Engineer: The target is a (2Fe-2S)-binding protein from a Bacteroidota bacterium: MIDIKINIQNPDNTITTIEAPTDMGLSLMEILKGNDYDILATCGGMALCATCHVEVLKGFENLNEITDDEYAMLDTLPNITPTSRLSCQLKLIPEMDNITVKIWGDGVV

The starting design is a 92-residue minibinder: NPSLNSKEAKIARDASRLLIRRGKRILREAKAGEISREEKEANLNLMIRVIEALEDYFKDLIRRVKEELKRGKSAEEIIRIIVEYLEKFLKQ

Here is the predicted structure of the unmutated complex.
């Protein structure tokens, strides 16, 4: 299976489920942006993007390790949770099927 | 006592690394005179919220932090206590 489900908790606590391919080198940030979530595209995978902050509600144990660059960027956030990640650092892999996230970052014009 | 090898233990270890990094930055900026009292307090409150979300692992730390707050300790002093506790936690 090369497509996974991604569950997104909305502000009213309802869940929206989208599907995404895992074999195209896409990050979670790119998938969210492609599905009209208001995510700035300034990161390019360089961990420069505070606006790509998500809280991982389910599936955090299946994610890649947090790198020093990601820790440094998370350190700049005014609000974090124990499972906060930068979605630009989460390259989609099959093990992430049914990952559930809450979007904390928003777009900046 | 939760297992250190459980998925909850992984969250506690990752959160500890995150809070240690933040706390050390705040302490460096405080020494350099580069951070306001309000910013130190906001960061302390953030750190407390994170450890409270992981009560199963940090019950003793939470109790100590609340005691030091009642004693009127500064945000900087309490951040130092949190960092030192979490560094020891990671060595277990």
């Amino acid at each position: 299976m090369i497509d996974i489900k991604i569950n997104i908790q909305n502000p009213d606590n309802t869940i929206t489920t989208i599907e995404a391919p895992t074999d195209m080198g896409l990050s979670l940030m790119e998938i969210l942006k492609g599905n009209d979530y208001d995510i700035l595209a300034t990161c390019g995978g360089m961990a420069l993007c505070a606006t790509c902050h998500v809280e991982v509600l389910k599936g955090f144990e299946n994610l890649n390790e947090i790198t020093d660059d990601e820790y440094a960027m998370l350190d700049t956030l005014p609000n974090i949770t124990p499972t906060s990640r930068l979605s630009c650092q989460l390259k989609l892999i099959p093990e992430m099927d049914n990952i559930t996230v809450k979007i904390w970052g928003d777009g900046v014009v | 006592n939760p297992s250190l090898n459980s998925k909850e233990a992984k969250i506690a270890r990752d959160a500890s690394r995150l809070l240690i990094r933040r706390g050390k930055r705040i302490l460096r900026e405080a020494k350099a005179g580069e951070i306001s009292r309000e910013e130190k307090e906001a960061n302390l409150n953030l750190m407390i919220r994170v450890i409270e979300a992981l009560e199963d692992y940090f019950k003793d730390l939470i109790r100590r932090v609340k005691e030091e707050l009642k004693r009127g300790k500064s945000a900087e002093e309490i951040i130092r206590i949190i960092v030192e506790y979490l560094e020891k936690f990671l060595k277990q």

Where do they meet?

Analyst: The binder's first two helices cover a hydrophobic surface formed by target F60, Y71, L74, I80 and P82, bordered by acidic residues including D75. All structures and changes in binding here are predictions, not measurements. Each variant is compared with the reference, the best binder so far.

Engineer: What does R22→A/A53→L do to the binder?

Analyst: Computed binding goes down sharply. In the first helix, R22 forms a salt bridge with target D75 and hydrogen bonds to the backbone of L74, D75 and L77. In the second, A53 touches target P82. Alanine cannot replace those bonds, but the variant has no reliable placement, and either change could contribute.

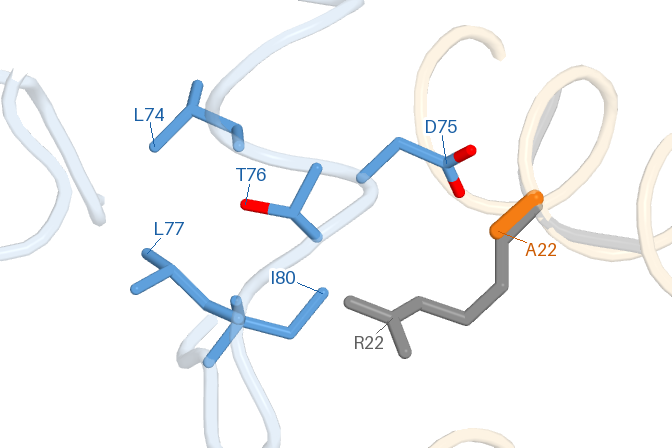
R22→A overlaid on the reference pose, with the old side chain gray, the new one orange, and target L74, D75 and L77 among the blue residues. The close-ups each come from a single predicted structure, whose polar contacts are dashed; some don't hold up in repeat predictions, and the text doesn't count them.

Engineer: And I11→M/L19→N?

Analyst: It is predicted to weaken binding greatly. Both are in the first helix, where I11 rests against target F60, P82 and T83, while L19 has no lasting partner. The resulting complex is uncertain, so disturbed hydrophobic packing is only a possible cause.

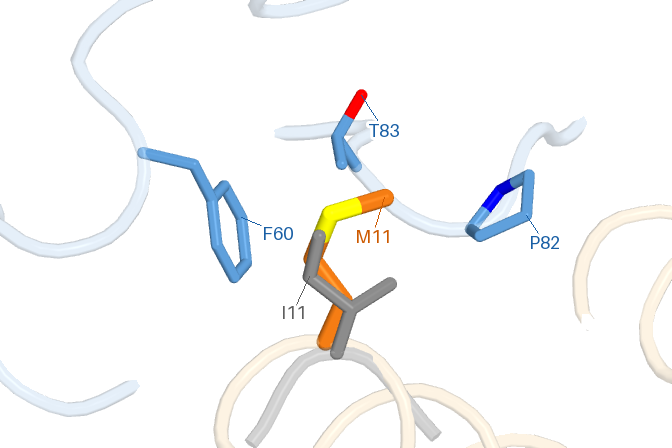
I11→M beside target F60, P82 and T83.

Engineer: What about L18→F?

Analyst: It is far inferior by the score. Binder L18 fits among target Y71, L74 and I80, and with phenylalanine no dependable binding arrangement emerges. The rigid, larger ring probably suits this space poorly.

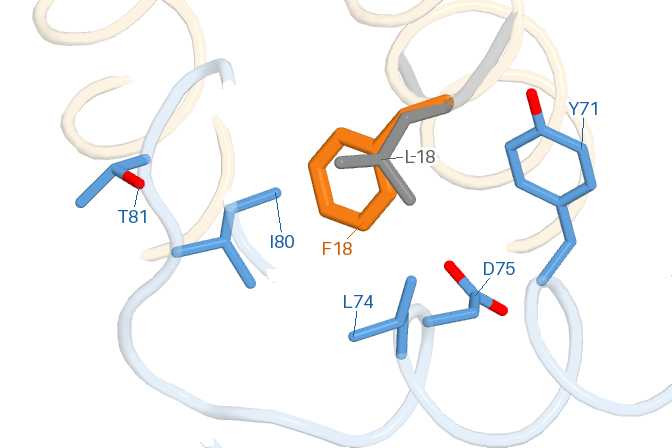
L18→F overlaid on the reference pose, near target Y71, L74 and I80.

Engineer: How does L4→P/R21→Y fare?

Analyst: It is predicted to strengthen binding and becomes the reference. Binder position 4, in a loop, makes no stable contact either way. R21 lies against target Y71 and A72, and tyrosine keeps both while reaching D75. Its ring may pack more broadly, though proline could also help by stiffening the loop.

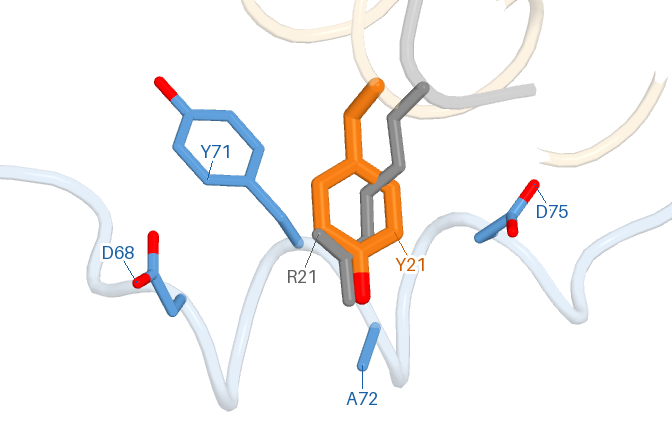
R21→Y with target D68, Y71, A72 and D75.

Engineer: What happens with D56→N?

Analyst: Computed binding is essentially unchanged, so the reference stays. Neither side chain engages the target from the third helix. Binder L18 loses its contact with target I80, without evident cost.

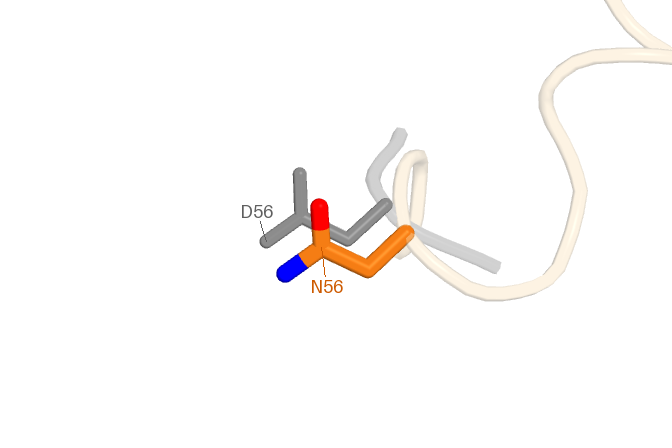
D56→N, with no target residue close enough to show.

Engineer: And R22→E?

Analyst: It is predicted to impair binding severely. The variant cannot be placed with confidence. Glutamate cannot donate arginine's hydrogen bonds to the target backbone and would bring negative charge toward target D75, which plausibly explains the loss.

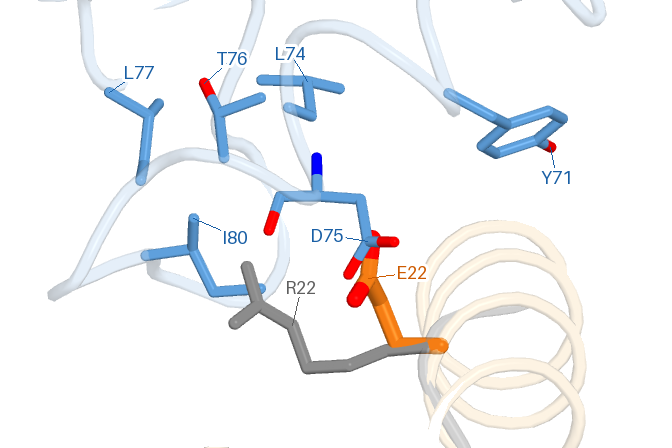
R22→E overlaid on the reference pose, near target L74, D75 and L77.

Engineer: What does D14→H give?

Analyst: Computed binding goes up, and the change is kept. In the first helix, D14 touches target F60 but sits near the like charge of E65. Histidine retains F60, adds target I66 and T83, and hydrogen bonds to the backbone of S84. Relief of repulsion and a fuller fit probably both help, although binder L46 loses touch with target P78.

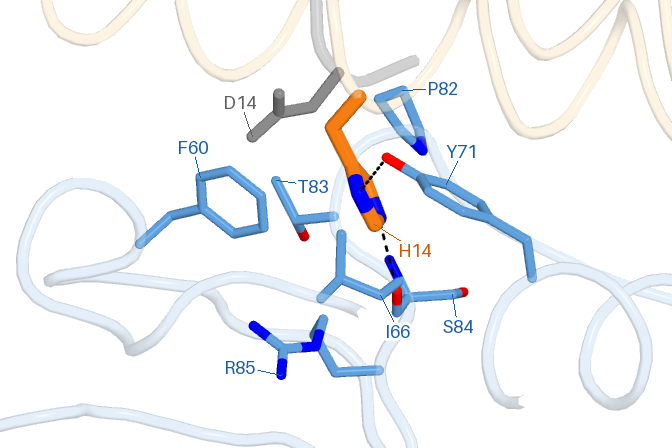
D14→H among target F60, I66, T83 and S84.

Engineer: How about R17→M/Y57→I?

Analyst: This variant is superior by the score, and both changes carry forward. Binder residue 17 lies against target Y71 before and after, while 57, in the third helix, has no persistent target contact. Methionine is a reasonable partner for an aromatic ring, but the contacts do not explain the gain or assign it to either change.

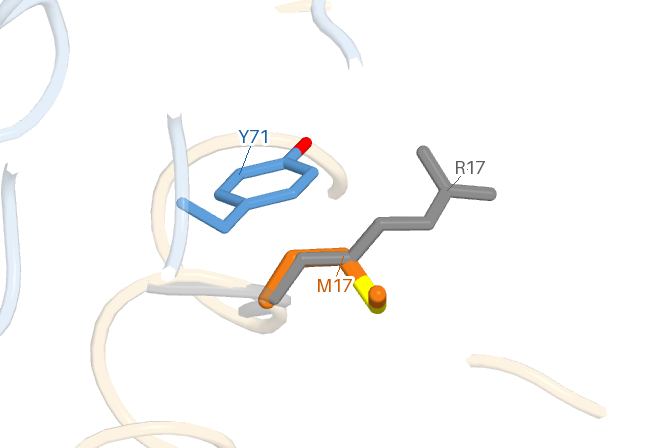
R17→M next to target Y71.

Engineer: And E87→K?

Analyst: It is level with the reference by the score and is not kept. Neither residue engages the target from the binder's fourth helix, which may be why reversing the charge matters so little.

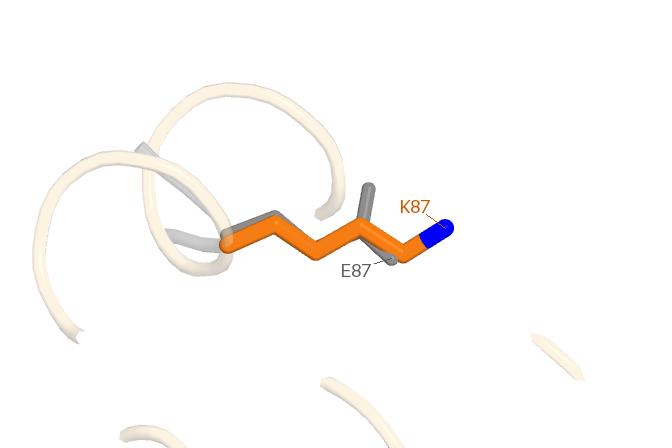
E87→K, with no target residue near enough to draw.

Engineer: What comes of H14→Y?

Analyst: It is predicted to weaken binding, so histidine stays. Tyrosine keeps histidine's partners and adds target P82 and R85. However, binder Y21, which in the current reference hydrogen bonds to target D68, leaves it for A72 and D75. The bigger ring may shift the helix unfavorably, despite touching more of the target.

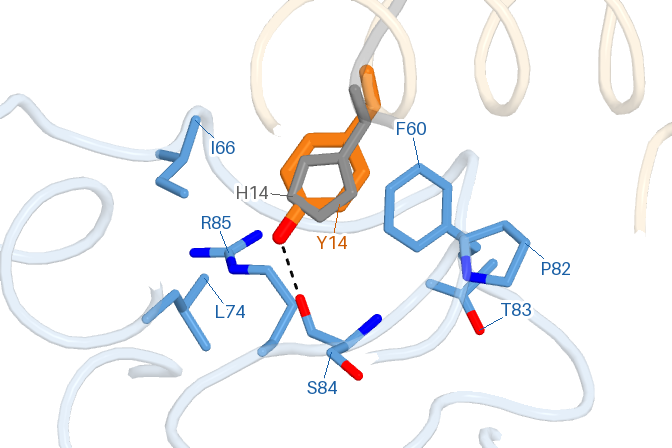
H14→Y among target F60, I66, P82, S84 and R85.

Engineer: What about K10→M/L19→F?

Analyst: Computed binding goes down. Binder residue 10 still touches target E61 but loses its complementary charge. F19 reaches target I80, and binder V50 gains target T81. Meanwhile, binder R25 loses its bond to the backbone of target D75, and binder A53 parts from target P82. Either change could be responsible.

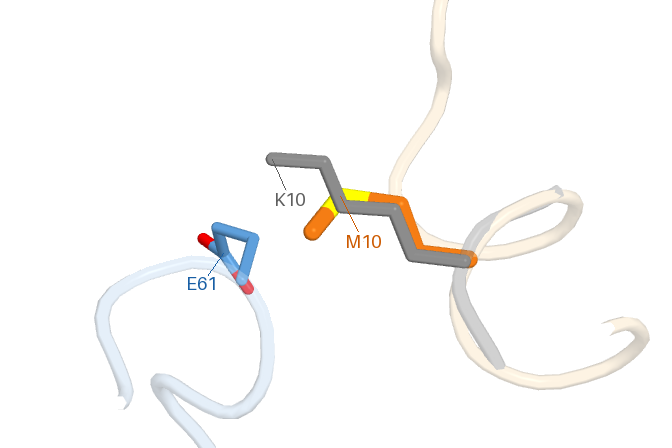
K10→M beside target E61.

Engineer: And R49→K?

Analyst: Predicted binding holds about steady, and the reference stands. From the second helix, R49 hydrogen bonds to target N79, whereas lysine finds no regular partner. That bond appears dispensable.

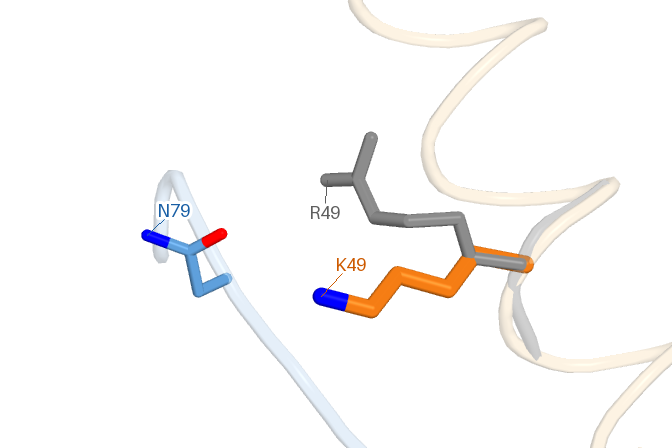
R49→K near target N79.

Engineer: How does R49→S compare?

Analyst: It is about equal by the score and is not adopted. Serine gives up the bond to target N79 along with the length and charge, suggesting that none of these matters much here.

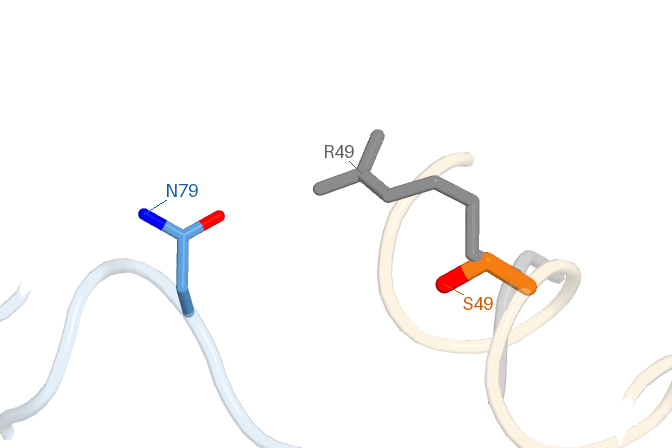
R49→S near target N79.

Engineer: What does H14→D/L18→I do?

Analyst: It is predicted to impair binding greatly. Aspartate loses target T83 and the S84 backbone bond, and restores negative charge near E65. Isoleucine, which branches closer to the backbone than leucine, keeps target Y71 and L74 but misses I80. Undoing the earlier gain at 14 probably hurts, while isoleucine's share is unresolved.

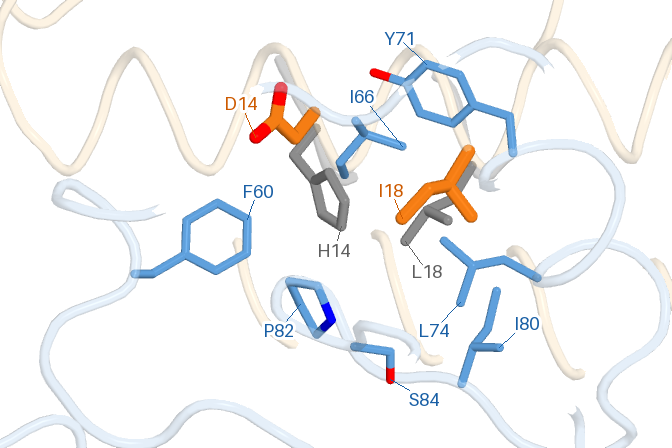
H14→D/L18→I with target F60, I66, Y71, L74, I80 and S84.

Engineer: And L18→F/R49→A?

Analyst: Computed binding drops steeply. F18 trades target L74 for T81 and P82, and A49 loses target N79. Binder H14 also loses target T83, and binder Y21 lets go of target D68. Since phenylalanine alone is damaging in the starting design and other changes at 49 are tolerated, the ring is the likelier cause.

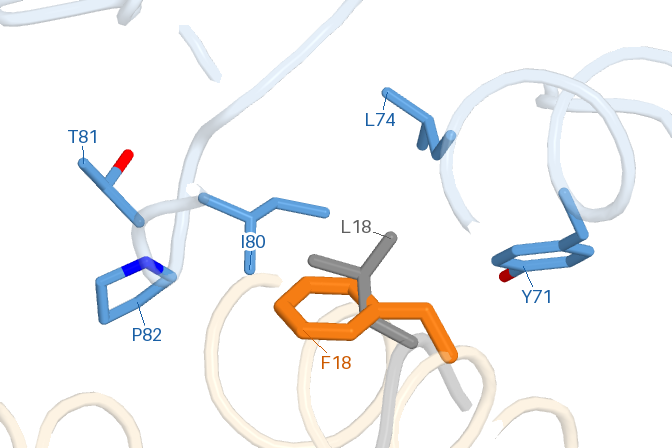
L18→F among target Y71, L74, I80, T81 and P82.

Engineer: What about R25→H/R49→E?

Analyst: There is no clear change in predicted binding, so neither is kept. In the first helix, H25 replaces arginine's salt bridge and backbone bond to target D75 with a hydrogen bond to its side chain, still resting against it. E49 loses target N79, and some packing by binder L18 and Y21 disappears. A positive charge at 25 seems optional.

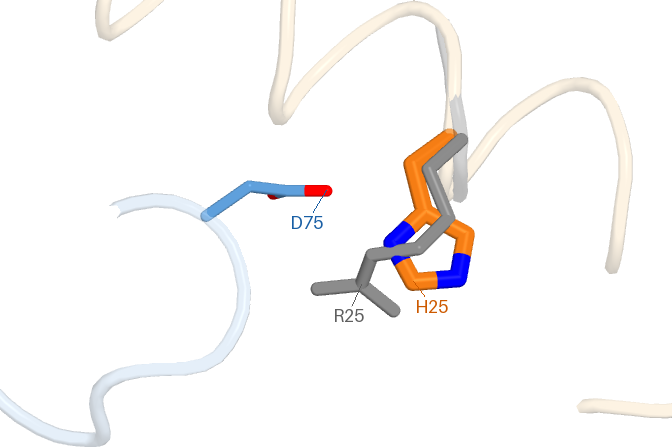
R25→H beside target D75.

Engineer: How does R22→A/R49→K fare?

Analyst: It is far inferior by the score. A22 still touches target D75, but the salt bridge and backbone bonds are gone. Binder K49 and L46 both lose target N79. Because R49→K alone is neutral, the damage points to the loss of R22 and, probably, its polar network.

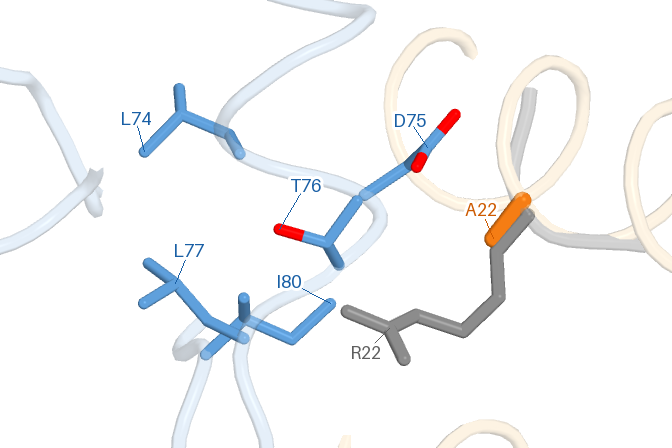
R22→A with target L74, D75 and L77.

Engineer: And L19→I?

Analyst: Computed binding stays about the same, and leucine remains. Neither residue holds a contact with the target, and the swap preserves size and hydrophobicity.

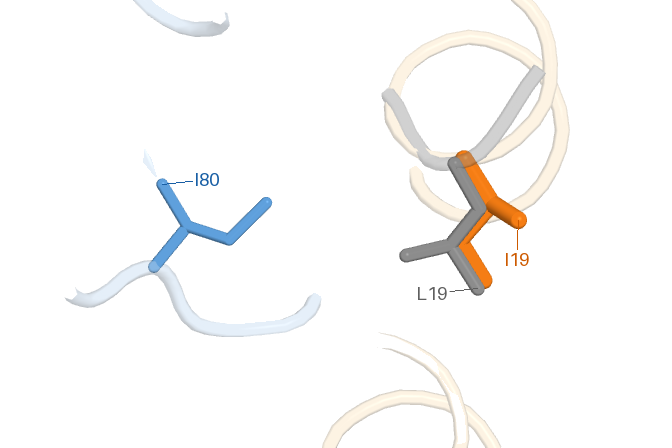
L19→I near target I80.

Engineer: What happens with K10→F/Y21→H?

Analyst: It is predicted to weaken binding severely. F10 keeps target E61 and adds F60, but carries no charge. H21 keeps target Y71 and loses D68, perhaps because it is shorter than tyrosine. Binder R22 also loses its salt bridge to target D75. Neither change appears alone, so their effects cannot be separated.

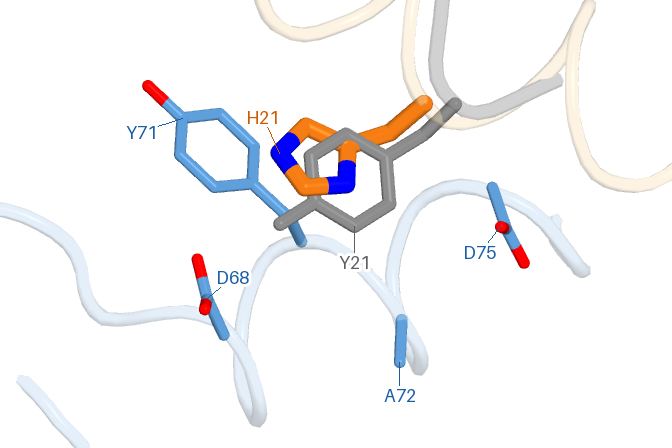
Y21→H with target D68, Y71, A72 and D75.

Engineer: Which design is best overall?

Analyst: The one carrying L4→P/D14→H/R17→M/R21→Y/Y57→I, which is far superior to the start by the score and has a confidently predicted interface: NPSPNSKEAKIARHASMLLIYRGKRILREAKAGEISREEKEANLNLMIRVIEALEDIFKDLIRRVKEELKRGKSAEEIIRIIVEYLEKFLKQ

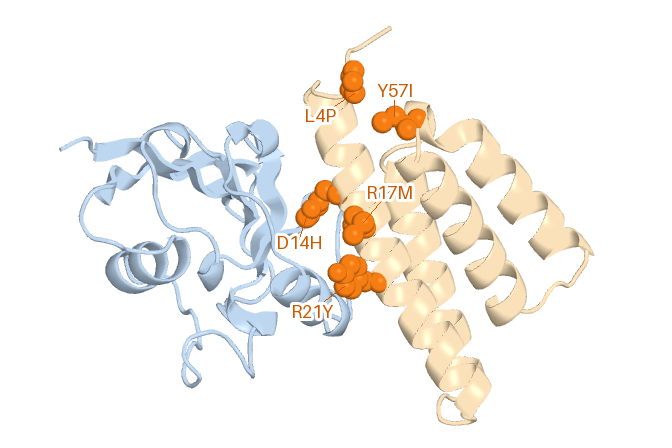
The whole final complex, with the target pale blue, the binder pale orange and side chains that differ from the start as orange spheres.

Engineer: What does this target want from a binder?

Analyst: The predictions favor a first helix with arginine at 22, bonding to target D75 and the surrounding backbone, and leucine at 18, fitted among target Y71, L74 and I80. Histidine suits 14, where it reaches the backbone of target S84. With support only from paired changes, they also favor binder I11 against target F60 and P82, and binder M17 and Y21 against target Y71, with Y21 bonding to D68. From the second helix, L46, V50 and A53 cover the target loop around I80 and P82.

The predictions argue against acidic residues at binder positions 14 and 22, alanine at 22, phenylalanine at 18 and tyrosine at 14. They leave latitude at 49 and some at 25, and they give no reason to choose a bulkier side chain merely because it adds contacts.